Designing a minibinder against TonB

The starting design is an 87-residue minibinder, modelled with its third strand lying along the target and its first helix resting against the target's strands. The target is the bacterial energy transducer TonB.

Target sequence: MPPRSDASHLNNPAPAYPALSRRLSEQGQVLLNVYILANGAVGEINLRRSSGYPRLDEAAMAAVQRWRYLPARRGGEPIPFWYVQPIIFALNR

Starting binder sequence: GKKLEILSMSIKKEKNEDGTIKKLTLEIEVKDKDGNEITMPFPSIFVNGSKPKEILKEAVKEVFEEVYKEDFEEYEEAFDEAYDEAQ

Computed backbone of the complex, before any changes:
């Protein structure tokens, strides 16, 4: 069985929903440009589209910076790749 | 022609104690026209009472349409199937 630590243990924790953002009912979608290295590590992150709330944007970037990805592959070879990662902050109602 | 081909799709559900969805992770494997295979995880955060399935489904569709310029006719059916199969 191939090792599944990358997939099954890529338990990339969701960003914490900032408490002040919950109280202020801030919500939205963040789009991040993420440069994923051939080994699956995050090499670079920049903000592609703000949620409209810097607190949410910062939470998304802080979380994704610690994530690990399965790398993109070309012909079976892992390659570095720019990926667009959406992060959604939604409140009930 | 198509610029991306969906190779596989899977969803993981994480639930609160009351059975509501706490977190969804969607992984899509695609192949682009240059032969690159890409796995795209799409985690989301949901608070009690939201519509996590529909929110994730639409957010991911929007990324494909806006970023990758793709209109996947089979996407919604594949998403629903993967969602129903998830434990």
């Amino acid at each position: 069985m191939p090792p599944r630590s990358d997939a099954s243990h890529l338990n990339n924790p969701a960003p914490a929903y900032p408490a002040l953002s919950r109280r202020l009912s801030e919500q939205g979608q963040v789009l991040l440009n993420v440069y994923i290295l051939a080994n699956g590590a995050v090499g670079e992150i920049n903000l592609r589209r703000s949620s409209g709330y810097p607190r949410l944007d910062e939470a998304a970037m802080a979380a994704v910076q610690r994530w690990r990805y399965l790398p993109a592959r070309r012909g079976g070879e892992p390659i570095p790749f720019w990926y667009v990662q959406p992060i959604i902050f939604a409140l009930n109602r | 022609g198509k610029k991306l081909e969906i190779l596989s799709m899977s969803i993981k559900k994480e639930k609160n104690e009351d059975g509501t969805i706490k977190k969804l992770t969607l992984e899509i494997e695609v192949k682009d026209k240059d032969g690159n295979e890409i796995t795209m995880p799409f985690p989301s955060i949901f608070v009690n009472g939201s519509k996590p399935k529909e929110i994730l489904k639409e957010a991911v569709k929007e990324v494909f349409e806006e970023v990758y310029k793709e209109d996947f006719e089979e996407y919604e059916e594949a998403f629903d199937e993967a969602y129903d199969e998830a434990q």

Along the binder's third strand, Ile38 meets TonB Phe81, Met40 and Pro41 lie against TonB Tyr83, and Ile45 reaches TonB Ala14 and Pro15. From the helix, binder Glu62 and Glu66 form salt bridges with TonB Arg49.

Each round mutates the best design so far, called the reference, and is compared with it. All structures and effects described here are model predictions, untested by experiment. Target residues are labelled TonB; all others belong to the binder.

Round 1 changes aspartate 34 to alanine, glutamate 37 to glutamine and valine 63 to arginine. The backbones of Asp34 and Glu37 hydrogen-bond to TonB Arg74 and Arg73 respectively, while Val63, in the first helix, touches TonB Pro86. The variant comes out behind in the prediction and is dropped. It cannot be placed reliably on the target. A long, charged arginine may suit that nonpolar contact poorly, but its effect is not isolated.

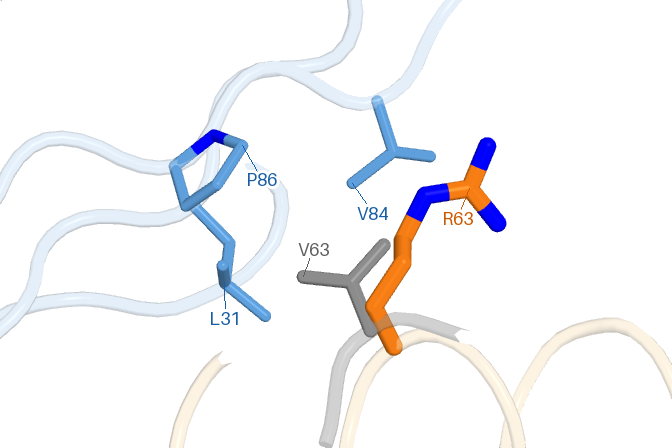
Valine 63 to arginine near TonB Leu31, Val84 and Pro86, with the old side chain gray, the new one orange and target residues blue. In every panel, a dashed line is a polar contact in that particular model; the description keeps to bonds found in a majority of the models.

Round 2 changes serine 50 to valine, at a loop position that grazes TonB Asn92. Computed binding goes down, so serine stays. The model finds no dependable binding arrangement; possibly the loop needs a small or polar residue here.

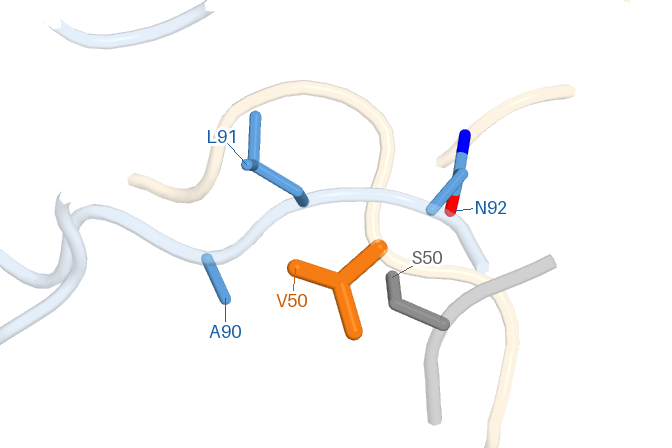
Serine 50 to valine beside TonB Ala90, Leu91 and Asn92.

Round 3 takes proline 43 to valine, where the third strand rests on TonB Trp67. This is predicted to boost binding, and the variant becomes the reference. Val43 keeps the tryptophan contact, although Glu62 loses its salt bridge to TonB Arg49. The contacts do not explain the gain, but valine generally fits a strand better than proline does.

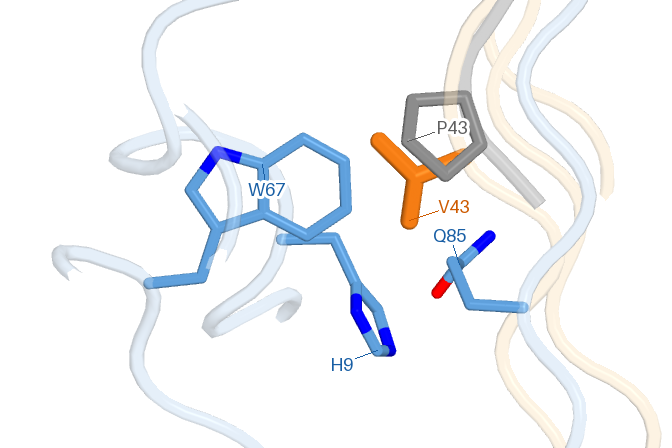
Proline 43 to valine with TonB His9, Trp67 and Gln85.

Round 4 combines isoleucine 55 to valine with glutamate 73 to aspartate. Ile55, in the first helix, now only brushes TonB Ile88 and Ala90, and Glu73, in the second, has no lasting target contact. The pair comes out ahead in the prediction and is carried forward. Contacts at both positions are unchanged, but the Glu62 salt bridge returns and the Asp34 backbone bonds to TonB Arg74. The benefit may be indirect and cannot be assigned to either mutation.

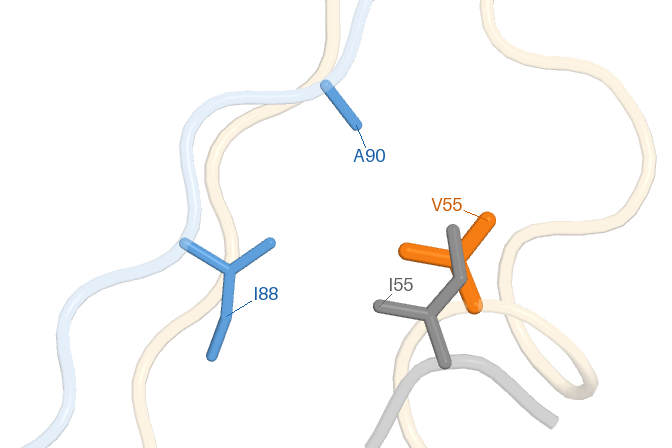
Isoleucine 55 to valine next to TonB Ile88 and Ala90.

Round 5 changes asparagine 36 to leucine, early in the third strand, where Asn36 lies against TonB Phe81. Computed binding goes up, and leucine is kept. Leu36 touches both TonB Phe81 and Arg74, probably offering a better nonpolar match for the aromatic ring and the arginine's hydrocarbon stem.

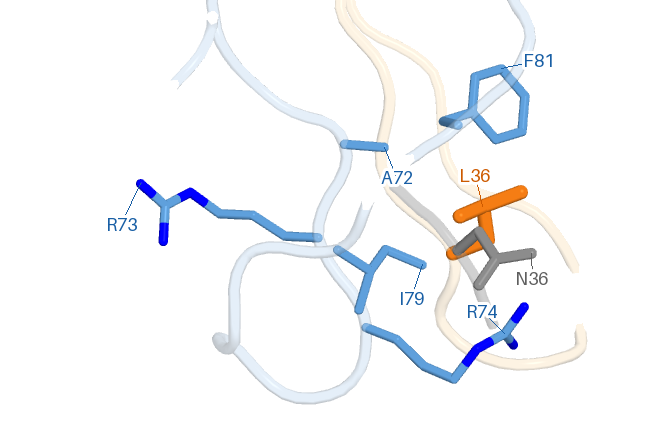
Asparagine 36 to leucine among TonB Ala72, Arg73, Arg74, Ile79 and Phe81.

Round 6 changes proline 41 to glutamine. This strand proline nestles against TonB Leu10, Tyr69 and Tyr83, and its backbone bonds to TonB Tyr83 and Gln85. The mutation is predicted to diminish binding and is discarded. Gln41 keeps the hydrogen bonds but loses the packing, suggesting that the compact nonpolar ring matters here.

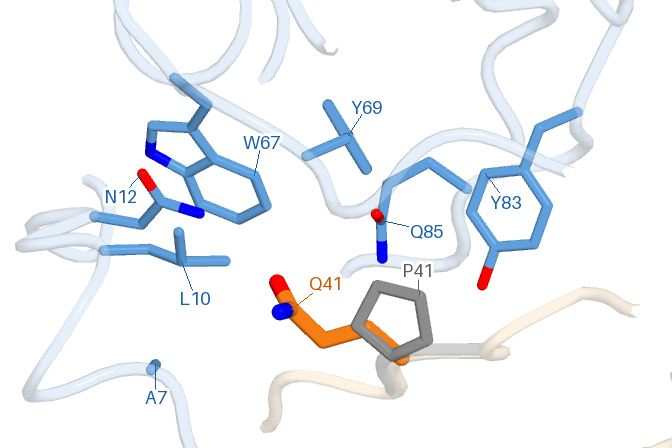
Proline 41 to glutamine amid TonB Leu10, Tyr69, Tyr83 and Gln85.

Round 7 changes serine 8 to histidine, at a first-strand position with no persistent target contact. Predicted binding is essentially unchanged, and the reference stands. His8 finds no steady partner either, and a new contact between Ser44 and TonB Ile88 brings no evident benefit.

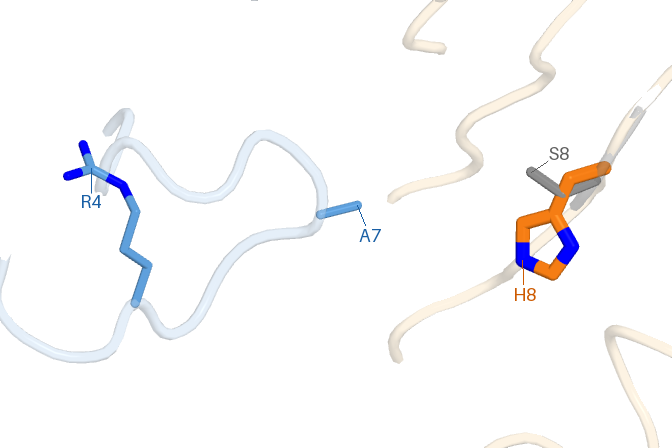
Serine 8 to histidine, shown with TonB Arg4 and Ala7.

Round 8 takes phenylalanine 46 to valine, where the end of the third strand covers TonB Ala90. The variant falls behind in the prediction, so Phe46 remains. Valine hardly reaches the alanine and is probably too short to replace the ring.

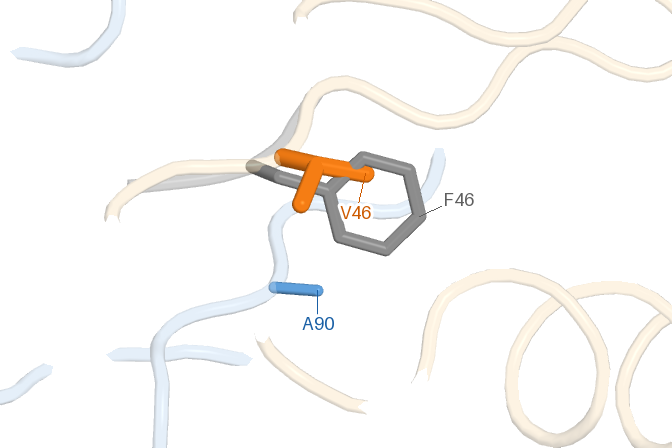
Phenylalanine 46 to valine beside TonB Ala90.

Round 9 changes proline 41 to glutamate and valine 47 to alanine. Pro41 sits against TonB Leu10, Tyr69 and Tyr83, and the loop residue Val47 against TonB Tyr17, Arg22 and Leu91. Computed binding goes down sharply, and neither mutation is kept. Both positions retain their backbone bonds, but Glu41 loses the proline's packing and Ala47 no longer reaches TonB Leu91. Lost nonpolar contact is a likely cause, with each mutation's share unknown.

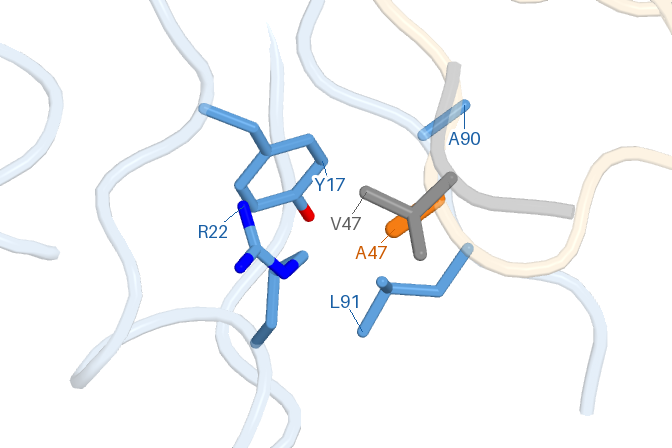
Valine 47 to alanine with TonB Tyr17, Arg22, Ala90 and Leu91.

Round 10 changes leucine 7 to phenylalanine, glutamate 27 to glutamine and phenylalanine 42 to methionine, in the first, second and third strands respectively. Leu7 has no stable target contact, Glu27 meets TonB Ala7 and Ser8, and Phe42 rests on TonB Pro86. The set comes out far behind in the prediction and is dropped. Phe7 gains no partner, and Gln27 and Met42 only skim the target. TonB Tyr83 gains contact with Ile38 but loses its Met40 packing and Pro41 hydrogen bond, so the third strand may sit less snugly.

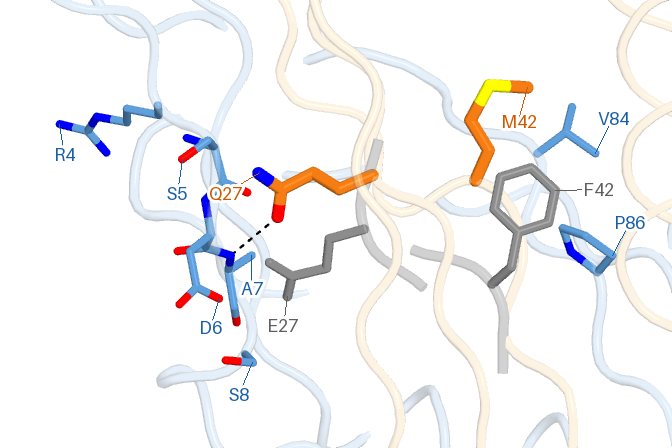
Glutamate 27 to glutamine and phenylalanine 42 to methionine, with TonB Arg4 through Ser8, Val84 and Pro86.

Round 11 changes serine 8 to glutamate, glutamate 37 to isoleucine and isoleucine 45 to alanine. Ser8 has no steady partner, Glu37 pairs backbones with TonB Arg73, and Ile45 touches TonB Ala14, Pro15, Tyr17 and Phe89. Together the mutations are predicted to diminish binding, and the reference holds. Glu8 stays unengaged and the backbone bonds survive, but Ala45 packs against only TonB Phe89. That loss plausibly outweighs new contacts from the helix, though the other mutations may contribute.

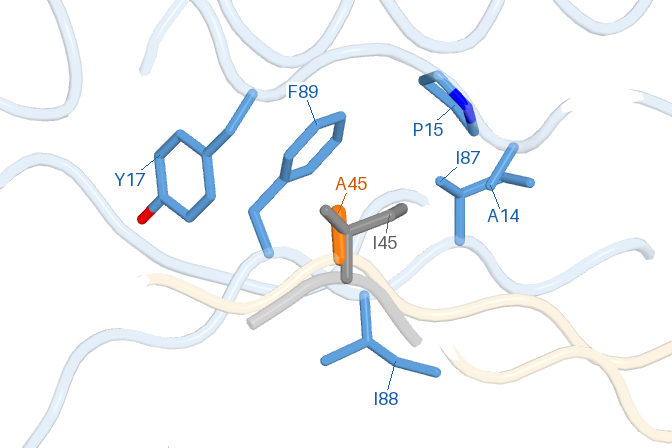
Isoleucine 45 to alanine among TonB Ala14, Pro15, Tyr17 and Phe89.

Round 12 changes lysine 22 to methionine, glutamate 37 to lysine and serine 44 to aspartate. Lys22, in the second strand, makes no lasting target contact, Glu37 bonds to the TonB Arg73 backbone, and Ser44 brushes TonB Ile88. Computed binding goes up, and all three enter the reference. Met22 and Lys37 add no contacts, but Asp44 forms a salt bridge with TonB Arg93. The backbones of Val43 and Ser50 gain bonds to TonB Pro86 and Arg93 respectively, and Val55 settles on TonB Ile88, while Ile45, Val47 and Ala59 lose some packing. The salt bridge may anchor this end of the strand, but it is not tested alone.

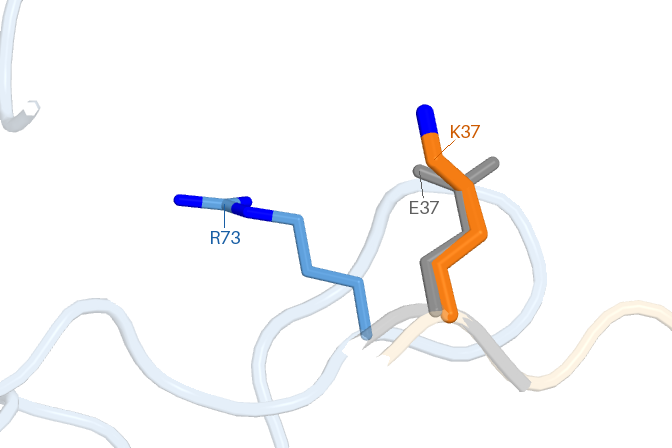
Glutamate 37 to lysine beside TonB Arg73.

Round 13 changes lysine 12 to arginine, lysine 37 to alanine and glutamate 62 to lysine. Lys12, in the first strand, grazes TonB Ala7 and Ser8, Lys37 pairs backbones with TonB Arg73, and Glu62 engages TonB Gln29 and Arg49. The prediction puts this variant far behind, and it is set aside. Arg12 meets TonB Ser8, but the binder shifts, losing backbone bonds at positions 37 and 43. Lys62 places a positive charge near TonB Arg49, making repulsion a likely contributor.

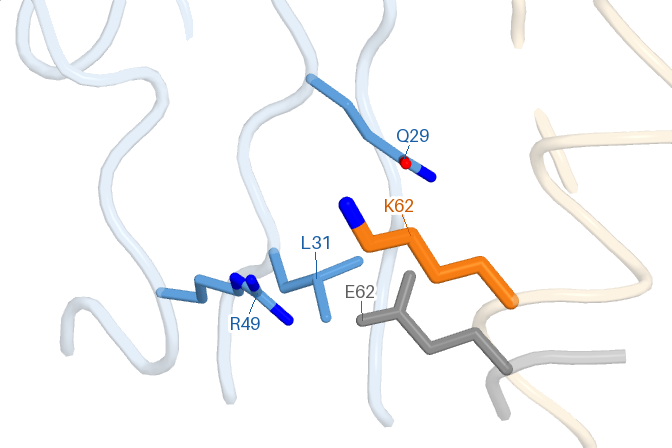
Glutamate 62 to lysine with TonB Gln29, Leu31 and Arg49.

Round 14 changes isoleucine 21 to methionine and isoleucine 38 to leucine. Ile21, in a loop, leans on TonB Arg22, and Ile38 on TonB Phe81. Computed binding goes down, so both isoleucines stay. Met21 moves to TonB Tyr17, which Val47 no longer touches, and Leu38 adds contact with TonB Ala72. New polar contacts appear elsewhere, but Asp44 and Ser50 both release TonB Arg93, which may cost more than is gained.

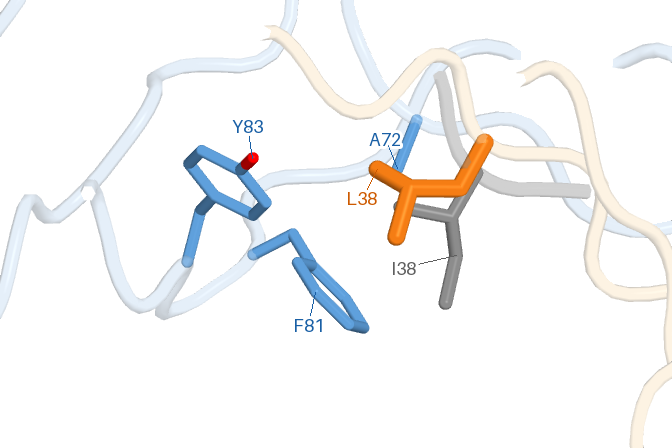
Isoleucine 38 to leucine near TonB Ala72, Phe81 and Tyr83.

Round 15 changes lysine 37 to isoleucine and valine 55 to lysine. Lys37 bonds to the TonB Arg73 backbone, and Val55 lies against TonB Ile88 and Arg93. The pair is predicted to diminish binding greatly and is not retained. Ile37 keeps the backbone bond, but Lys55 only grazes TonB Ile88 and Ala90. The Asp44 salt bridge disappears, and Val43 and Ile45 lose some backbone pairing. Lysine may fit poorly between a nonpolar side chain and an arginine, although its effect is not separated from that of Ile37.

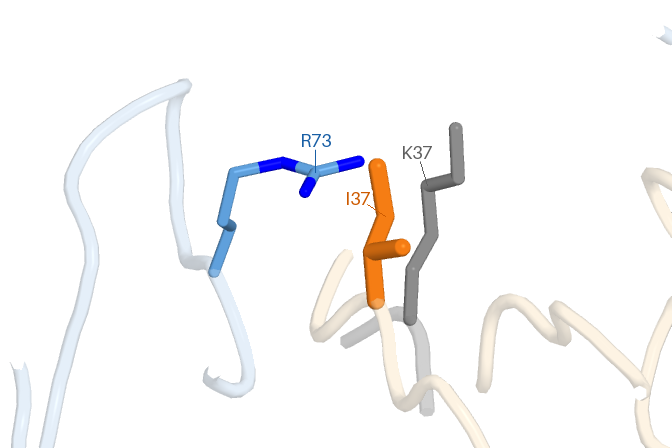
Lysine 37 to isoleucine next to TonB Arg73.

Round 16 changes proline 52 to asparagine in the first helix, where Pro52 lightly touches TonB Arg93. Computed binding goes down steeply, and proline stays. The variant has no reliable placement on the target. So faint a contact hardly explains the loss; proline's rigidity may help set the start of the helix.

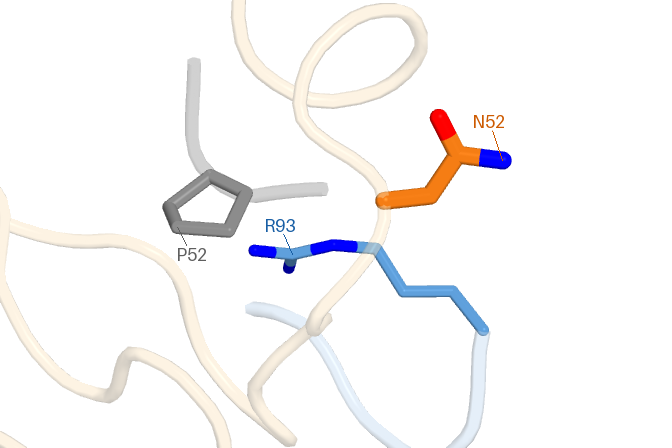
Proline 52 to asparagine near TonB Arg93, with the variant overlaid on the reference's pose.

The best design is the reference from round 12, which comes out far ahead of the start in the prediction and has a confidently modelled interface. It carries Met22, Leu36, Lys37, Val43, Asp44, Val55 and Asp73.

Final binder sequence: GKKLEILSMSIKKEKNEDGTIMKLTLEIEVKDKDGLKITMPFVDIFVNGSKPKEVLKEAVKEVFEEVYKEDFDEYEEAFDEAYDEAQ

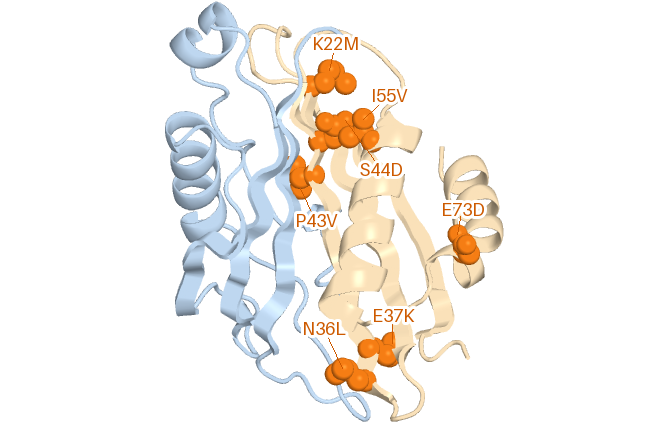
The final complex, with TonB pale blue, the binder pale orange and side chains that differ from the start as orange spheres.

The predictions favor a binder whose third strand pairs with the TonB backbone, through position 37 at TonB Arg73 and positions 43, 45 and 47 at TonB Pro86, Ile88 and Ala90. Single mutations support leucine at 36 against TonB Phe81, proline at 41 against TonB Tyr69 and Tyr83, valine at 43 on TonB Trp67, and a large ring at 46 over TonB Ala90. They also support keeping Ser50 and Pro52. Combined mutations suggest, less certainly, substantial nonpolar side chains at 42, 45 and 47, a compact one at 55, and acidic residues at 44 and 62 facing TonB Arg93 and Arg49. The predictions disfavor shrinking the strand's nonpolar anchors or putting a long polar side chain at 41, and probably also placing positive charge at 55, 62 or 63 on the helix face that meets TonB.